Designing an antibody Fv against a DUF370 protein

The target is a DUF370 domain-containing protein from Bacillota.

Target sequence (residues unprefixed below): MFIHLSNNESVSEKNIVGIFNLETASMQSDTREFLKQKQKELRTVSLGDDIPEAFVLCDDEYAETVYFTCISAKALAKRGQKAL

Starting Fv (heavy chain H: and light chain L:, each numbered sequentially): VH: EVQLVQSGGDLVQPGGSLRLSCAVSGFKFSSYGMTWVRQAPGRGLEWVSLITIRGTPYYADSVKGRFTISRDNSKNTLYLQMNSLRVEDTAVYYCARHDDFLFLTPTMAYWGQGTLVTVSS VL: DIQMTQSPSALSASVGDRVTITCQASQDIRTFLNWYQQKPGKAPKLLIYDATELHTGVPSRFSGGGSGTDFTFTISSLQPEDIATYYCHQDHTLPWTFGQGTKVELK

A model of the two together, with the target as the first chain:
């Protein structure tokens, strides 16, 4: 099952580790450090041109990837529920 | 081009109320978090409050329950409502814009000019 | 709350001198430390963020170092316009806190 993170990007639901509200999660220093590290590793993907509302942490067999999306964490969670 | 213009400072008695304003221009206000920092005369800097892009407020313990931070994105204005004022609230109050909302070093490169609040009987 | 302790509280130096200010955090703050300059009657000015990163437009004579609990701020060759009070600031954990300040004066 795939979840759309934008009009042109989707990810397999089984690879989703978490869906996070960017504003509230990034108030934590551990989250800020984690996102900085992923950016240095070139493991971040920015979806859209506007300020993101959420980030989605995906982990497949070989890599972790962080997607910044303008779709809210609540809206993304609803998309996952509709899959099943 | 970024400007933060403050107003609303005054002399008030203990127990009084005052509302500070910080009118901004030169950037998309709705895209940035904002902070209030104060400085008592001859003293150091003290963080007072912040408000996120989505309007979630946070307060220093010394002002919780008495101060309310708010924003009106349609007017490009940040507010600090100060109630139950005490002598120890006497300070210059600065508004400042957060600069890195994505990766949370909330550094403050853009500040208002400061406004003096004096609480004295 | 995380306490930030600056040293010294004041110093006098001559033009051209190297100036070093230290800042100690009461707990590990990794690199979540910033340095601000403030002149009388003016708002603070950001000089250094993330412990070591020079803010845009800040002269290269300013530098920062350290991580964890012990941080340094250095002016490699003091200029007359550097006469100010300097503050460290942690943004690791709310409430965000400042050091008490270091006043730098001409000898």

All structures and binding outcomes here are computational estimates, and none has been measured.

Q: With the starting design as the reference, what do the swaps H:R54N and L:D50P do together?

A: They are expected to reduce affinity, so the reference stays. H:Arg54 formed a salt bridge with target Glu53, and L:Asp50 another with Lys36. Neither replacement is charged, which may be why the model cannot place this mutant reliably.

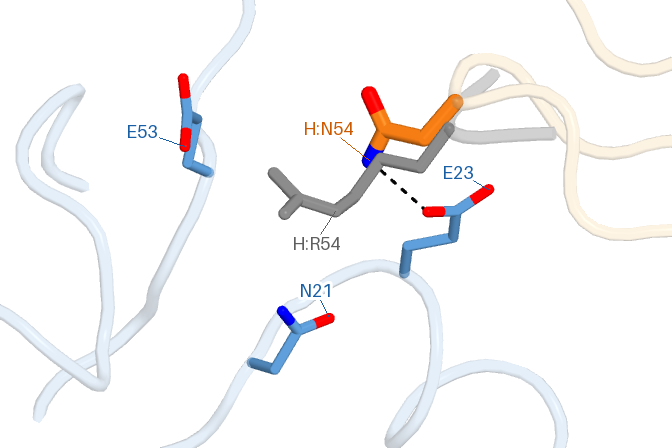
H:R54N near target Asn21, Glu23 and Glu53, with the old side chain gray, the new one orange and target residues blue. Each close-up shows one of several predicted models, with close polar atoms joined by dashes; the discussion ignores those that don't recur across predictions.

Q: How does H:S31V fare?

A: It is predicted to be tolerated, without gain, and is not kept. Valine rests against target Ile51 as serine did, so the greasier side chain seems to add little.

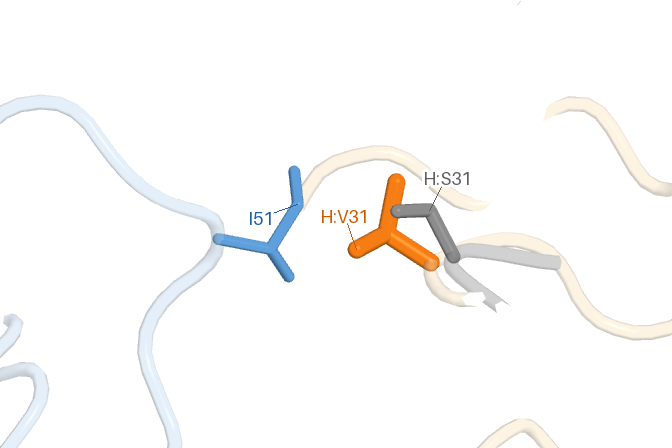
H:S31V beside target Ile51.

Q: What about H:F103H, in CDR-H3?

A: This mutant is more likely to bind, by the model, and becomes the reference. Phenylalanine only grazed target Arg32, Lys36 and Gln39, and histidine makes no stable contact. The benefit may be indirect: the pose shifts, H:Ile53 and H:Arg54 gain hydrogen bonds to Glu23 and Ile51, and H:Phe101 meets Leu35.

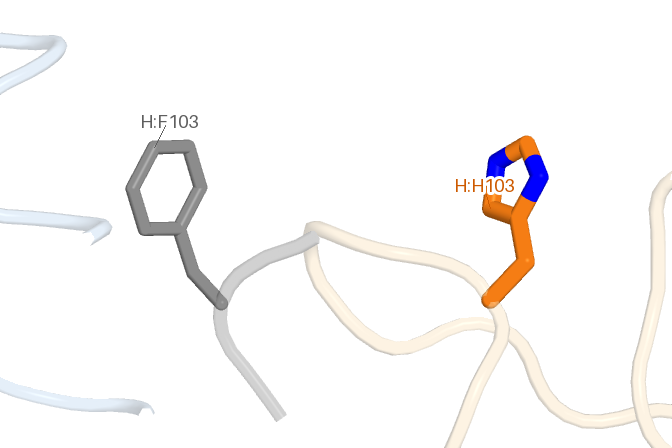
H:F103H, with the old binder laid onto the new pose and no target residue near enough to draw.

Q: What happens with H:T52R, in CDR-H2?

A: It is predicted to be severely damaging and is discarded. Threonine lay against target Glu23 and hydrogen-bonded to it. Arginine might seem a natural partner for glutamate, yet no dependable pose emerges. Perhaps its length does not fit these surroundings.

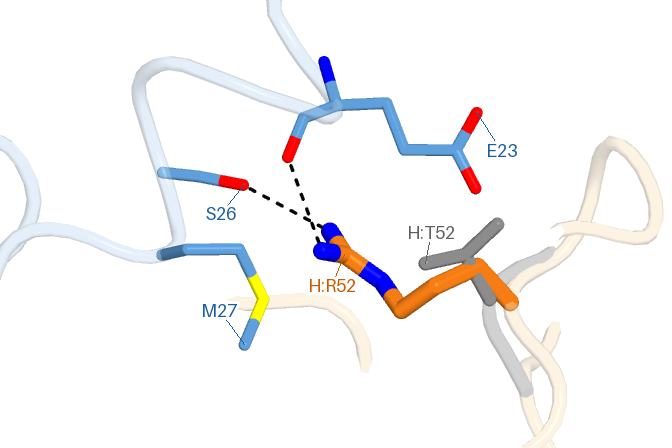
H:T52R near target Glu23, Ser26 and Met27.

Q: And H:T52R together with H:P106F?

A: The pair is expected to enhance affinity, and both swaps are kept. In a shifted pose, H:Arg52 hydrogen-bonds to target Ser26 and the Glu23 backbone and lies along Met27. H:Phe106 covers Met27 and Arg32, where proline had no stable contact, while H:Leu104 settles against Arg32, Leu35 and Lys36. Since arginine alone fared so poorly, phenylalanine probably enables a pose that accommodates it.

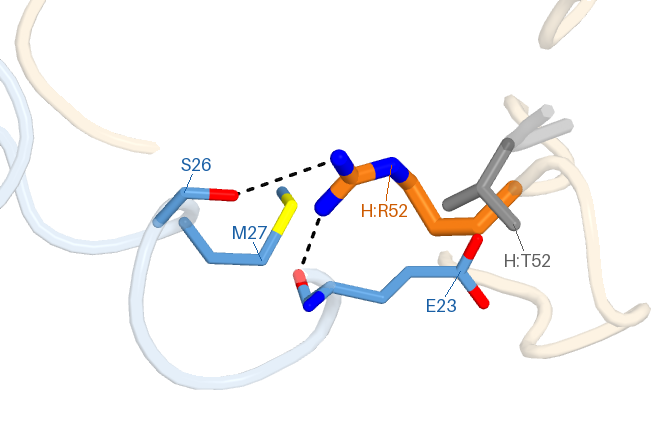
H:T52R with target Glu23, Ser26 and Met27.

Q: What does H:L104W do?

A: Predicted affinity is essentially unchanged, so the reference stands. Tryptophan retains leucine's contacts, reaches target Leu22 and Phe68, and hydrogen-bonds to Gln39. Meanwhile L:Arg30 loses a salt bridge to Glu33, which may offset the wider coverage.

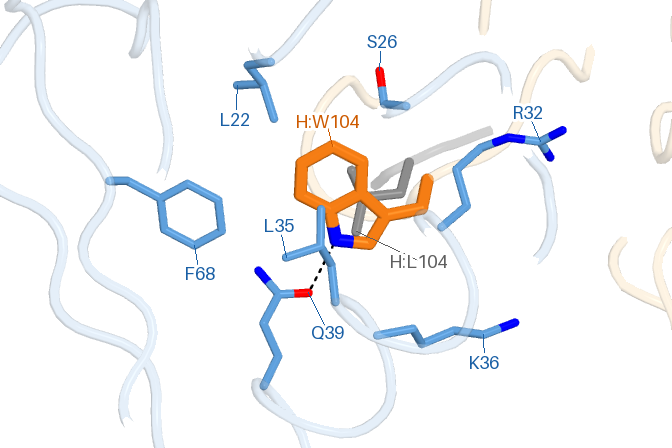
H:L104W among target Leu22, Arg32, Leu35, Lys36, Gln39 and Phe68.

Q: What if H:L104W comes with H:T56V and H:H103T?

A: This combination is predicted to be advantageous and becomes the reference. Tryptophan spreads over the same patch, and H:Arg52 gains a salt bridge to target Glu23. H:Val56 gives up a marginal contact with Glu23, and H:Thr103 merely brushes Lys36, as histidine did. Tryptophan was neutral alone, so one or both companions appear to matter, though their own contacts do not show how.

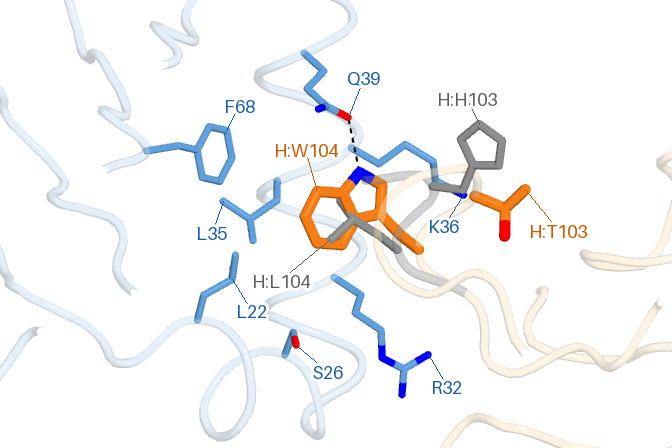
H:L104W and H:H103T near target Leu22, Arg32, Leu35, Lys36, Gln39 and Phe68.

Q: How does H:W104I compare?

A: It is expected to hurt, and tryptophan stays. Isoleucine holds on to target Arg32 and Leu35 but loses Leu22, Lys36, Phe68 and the Gln39 hydrogen bond. In this background, the broad ring and its NH donor seem useful.

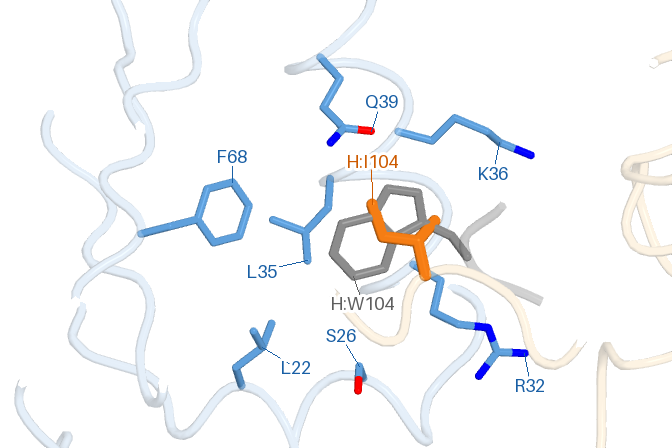
H:W104I among target Leu22, Arg32, Leu35, Lys36, Gln39 and Phe68.

Q: What follows from H:S31V with L:H92G?

A: The model makes this mutant less likely to bind, and it is dropped. H:Val31 still touches target Ile51. L:Gly92 keeps a backbone hydrogen bond to Arg32 but loses histidine's packing and hydrogen bond with Ser29. That loss is the likelier cause, since H:S31V was neutral in an earlier background.

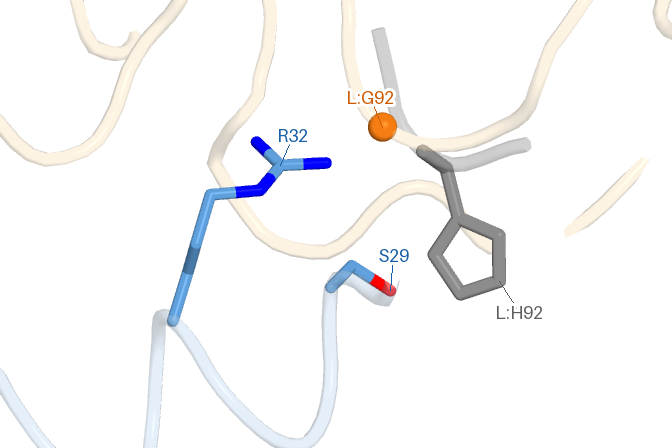
L:H92G beside target Ser29 and Arg32.

Q: What do H:D99N and H:L102Y bring?

A: Together they are expected to help, giving a new reference. Neither old residue had a stable target contact, and H:Asn99 still has none, but the H:Tyr102 backbone now hydrogen-bonds to Gln39. H:Ile53 also meets Ile51, and H:Phe101 meets Pro52. The loop may sit better, though neither swap can be credited separately.

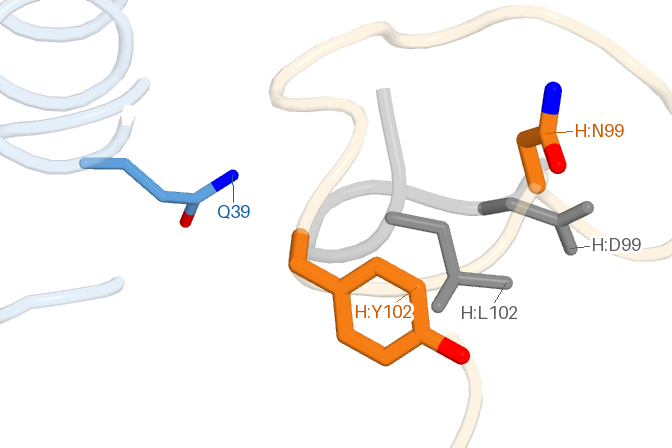
H:L102Y and H:D99N, with target Gln39.

Q: Does H:I53T change anything?

A: The model expects about the same affinity, and isoleucine stays. Threonine keeps the backbone hydrogen bond to target Glu23 and adds one through its hydroxyl. Packing against Ile51 disappears, as do the H:Arg52 salt bridge and the H:Arg54 bond to Pro52, suggesting an even trade.

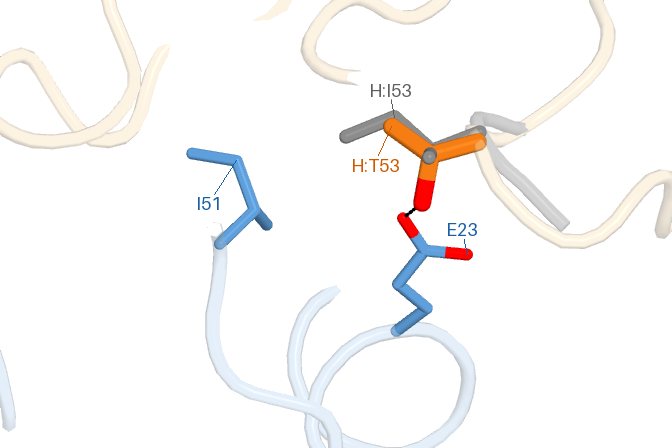
H:I53T with target Glu23 and Ile51.

Q: How about H:R52M with H:F101W?

A: The pair is predicted to be tolerated but no better, and is not adopted. H:Met52 lies against target Glu23 and Met27 without arginine's polar bonds. H:Trp101 keeps Ile51 and Pro52 and exchanges Leu22 for Phe68. A long side chain may suffice at H:52, unless tryptophan is masking a loss.

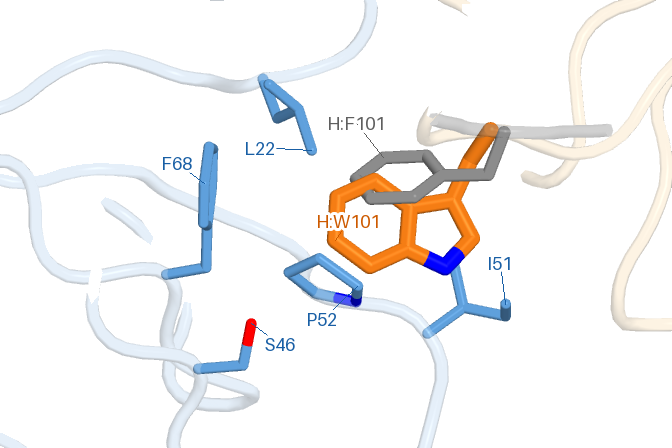
H:F101W among target Leu22, Ser46, Ile51, Pro52 and Phe68.

Q: What is the effect of H:W104E with L:D91W?

A: Affinity is expected to fall, so the reference holds. H:Glu104 keeps none of tryptophan's contacts. A carboxylate probably suits target Leu22, Leu35 and Phe68 poorly, even with Arg32 and Lys36 nearby. L:Trp91 retains the backbone bond to Arg32 and adds packing there, apparently without compensating.

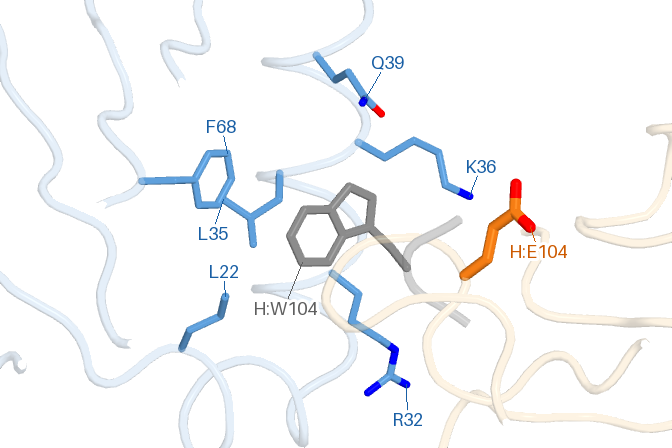
H:W104E near target Leu22, Arg32, Leu35, Lys36, Gln39 and Phe68.

Q: How do H:W104L, H:F106S and L:R30P fare together?

A: They are predicted to be very damaging, and none is kept. H:Leu104 touches only target Leu35 and Gln39, while H:Ser106 leaves Met27 and scarcely reaches Arg32. L:Pro30 rests on Glu33 but lacks arginine's hydrogen bond to Ser29 and salt bridge to Asp30. Any of these losses could contribute.

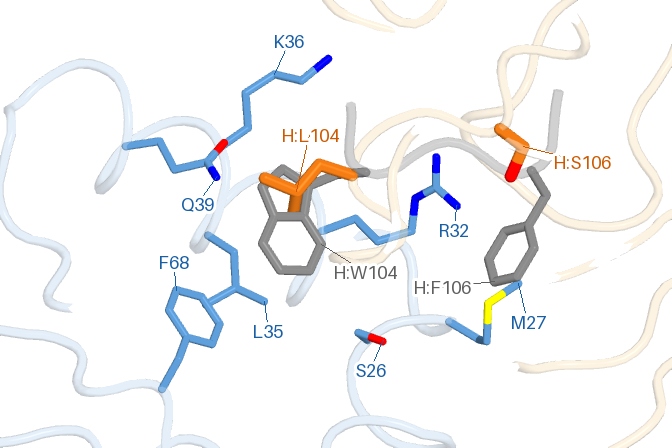
H:W104L and H:F106S near target Met27, Arg32, Leu35, Lys36, Gln39 and Phe68.

Q: What about H:Y58H with H:F101I?

A: This mutant is expected to enhance affinity and takes over as the reference. H:His58 lies against target Met27 as tyrosine did. H:Ile101 keeps Leu22 and Ile51 but releases Pro52, which H:Tyr102 picks up, and H:Trp104 extends to Ser26. Smaller side chains may let their neighbors settle closer, although the swaps were not tried separately.

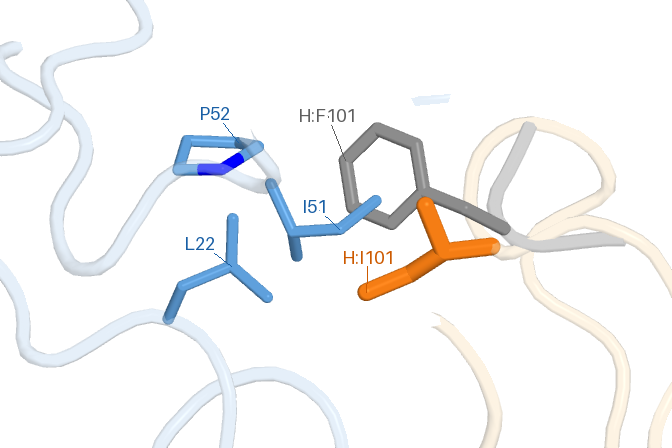
H:F101I with target Leu22, Ile51 and Pro52.

Q: What happens with H:T103G and L:D91G?

A: By the model, this mutant is far less likely to bind, and it is set aside. The direct contacts explain little: H:Thr103 only brushed target Lys36, and L:Gly91 keeps the backbone bond to Arg32. Glycines may loosen the loops, which would fit the loss of hydrogen bonds from H:Tyr102 to Gln39 and from L:Arg30 to Ser29.

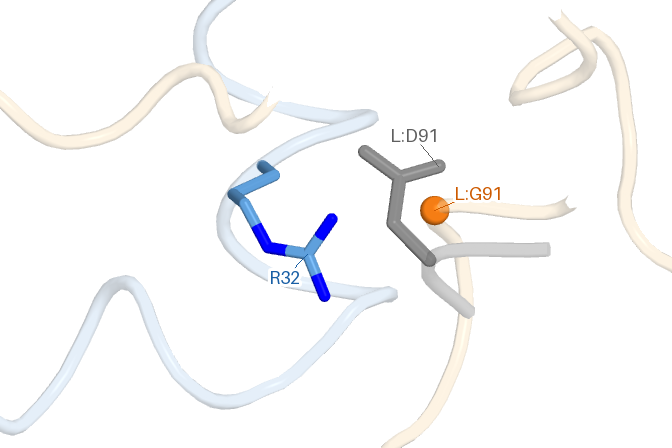
L:D91G beside target Arg32.

Q: What do H:I53H and H:F106E do?

A: They are expected to hurt, leaving the reference in place. H:His53 touches target Glu23 and Ile51 but loses the backbone bond to Glu23. H:Glu106 abandons Met27 and hardly contacts Arg32, despite its opposite charge. L:Asp91 gains a salt bridge to Arg32, but this apparently cannot make up for the losses.

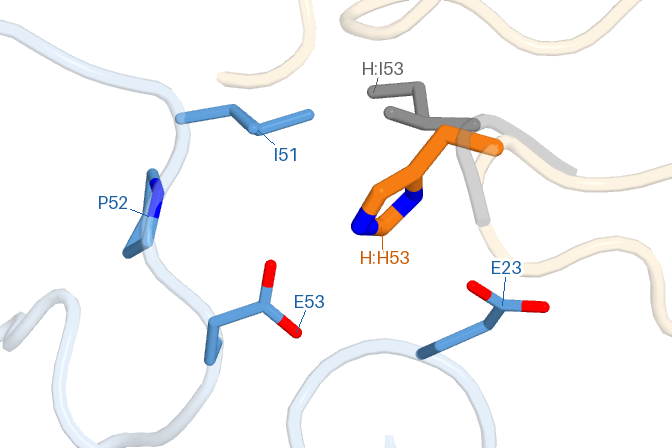
H:I53H near target Glu23, Ile51, Pro52 and Glu53.

Q: And H:Y102N with H:T103D?

A: The pair is expected to reduce affinity and is not kept. H:Tyr102 lay across target Gln39, Pro52 and Phe68, with a backbone bond to Gln39, whereas asparagine only skims Gln39. H:Asp103 finds no stable partner, and L:Phe32 loses Arg32 and Glu33. The missing aromatic cover plausibly contributes.

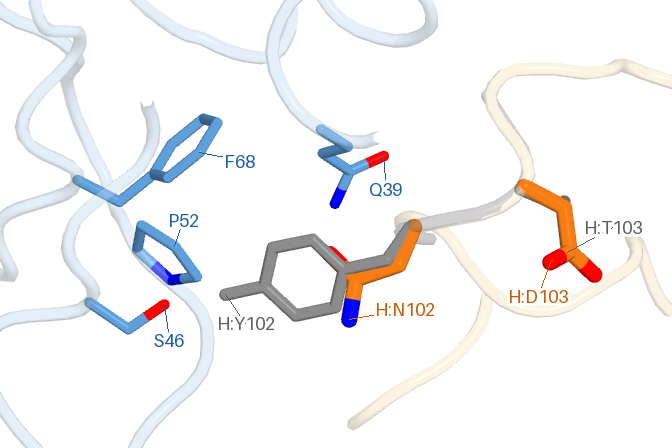
H:Y102N and H:T103D near target Gln39, Ser46, Pro52 and Phe68.

The best design is the reference established by H:Y58H and H:F101I. It also carries H:T52R, H:T56V, H:D99N, H:L102Y, H:F103T, H:L104W and H:P106F relative to the start, with the light chain unchanged. It has a confidently modelled interface and is predicted to be far more likely to bind than the starting Fv.

Its sequence: VH: EVQLVQSGGDLVQPGGSLRLSCAVSGFKFSSYGMTWVRQAPGRGLEWVSLIRIRGVPHYADSVKGRFTISRDNSKNTLYLQMNSLRVEDTAVYYCARHNDIYTWTFTMAYWGQGTLVTVSS VL: DIQMTQSPSALSASVGDRVTITCQASQDIRTFLNWYQQKPGKAPKLLIYDATELHTGVPSRFSGGGSGTDFTFTISSLQPEDIATYYCHQDHTLPWTFGQGTKVELK

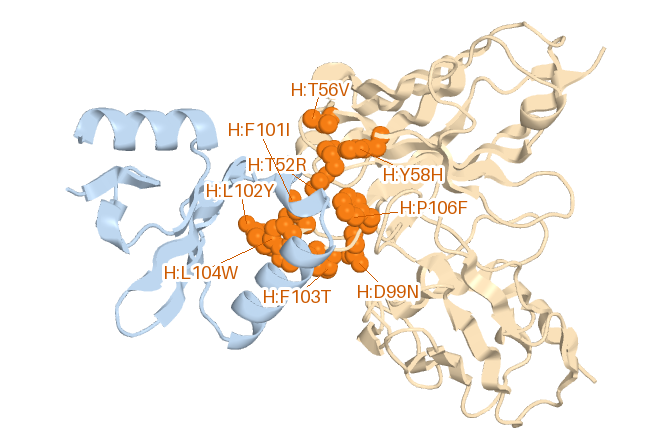
The whole final complex, with the target pale blue, the binder pale orange and side chains that differ from the start as orange spheres.

For this target, the predictions favor broad aromatic cover from CDR-H3. H:Trp104 spans target Leu22, Leu35, Phe68 and the helical residues Arg32, Lys36 and Gln39. H:Phe106 covers Met27 and Arg32, and H:Tyr102 covers Gln39, Pro52 and Phe68. H:101 suits a hydrophobic side chain against Ile51, with isoleucine in the best design.

Around that core, they favor polar partners. H:Arg52, H:Ile53 and H:Arg54 bond to target Glu23, with H:Arg52 favored only once H:Phe106 is present and methionine a possible alternative. On the light chain, L:Arg30 pairs with Asp30, L:Asp50 with Lys36 and L:His92 with Ser29.

The predictions argue against smaller or acidic residues at H:104 and H:106, shrinking H:Tyr102, removing the flanking salt bridges, and putting glycine into the CDR3 loops. Most of that evidence comes from combined swaps, so it speaks more firmly about the pattern than about any single position.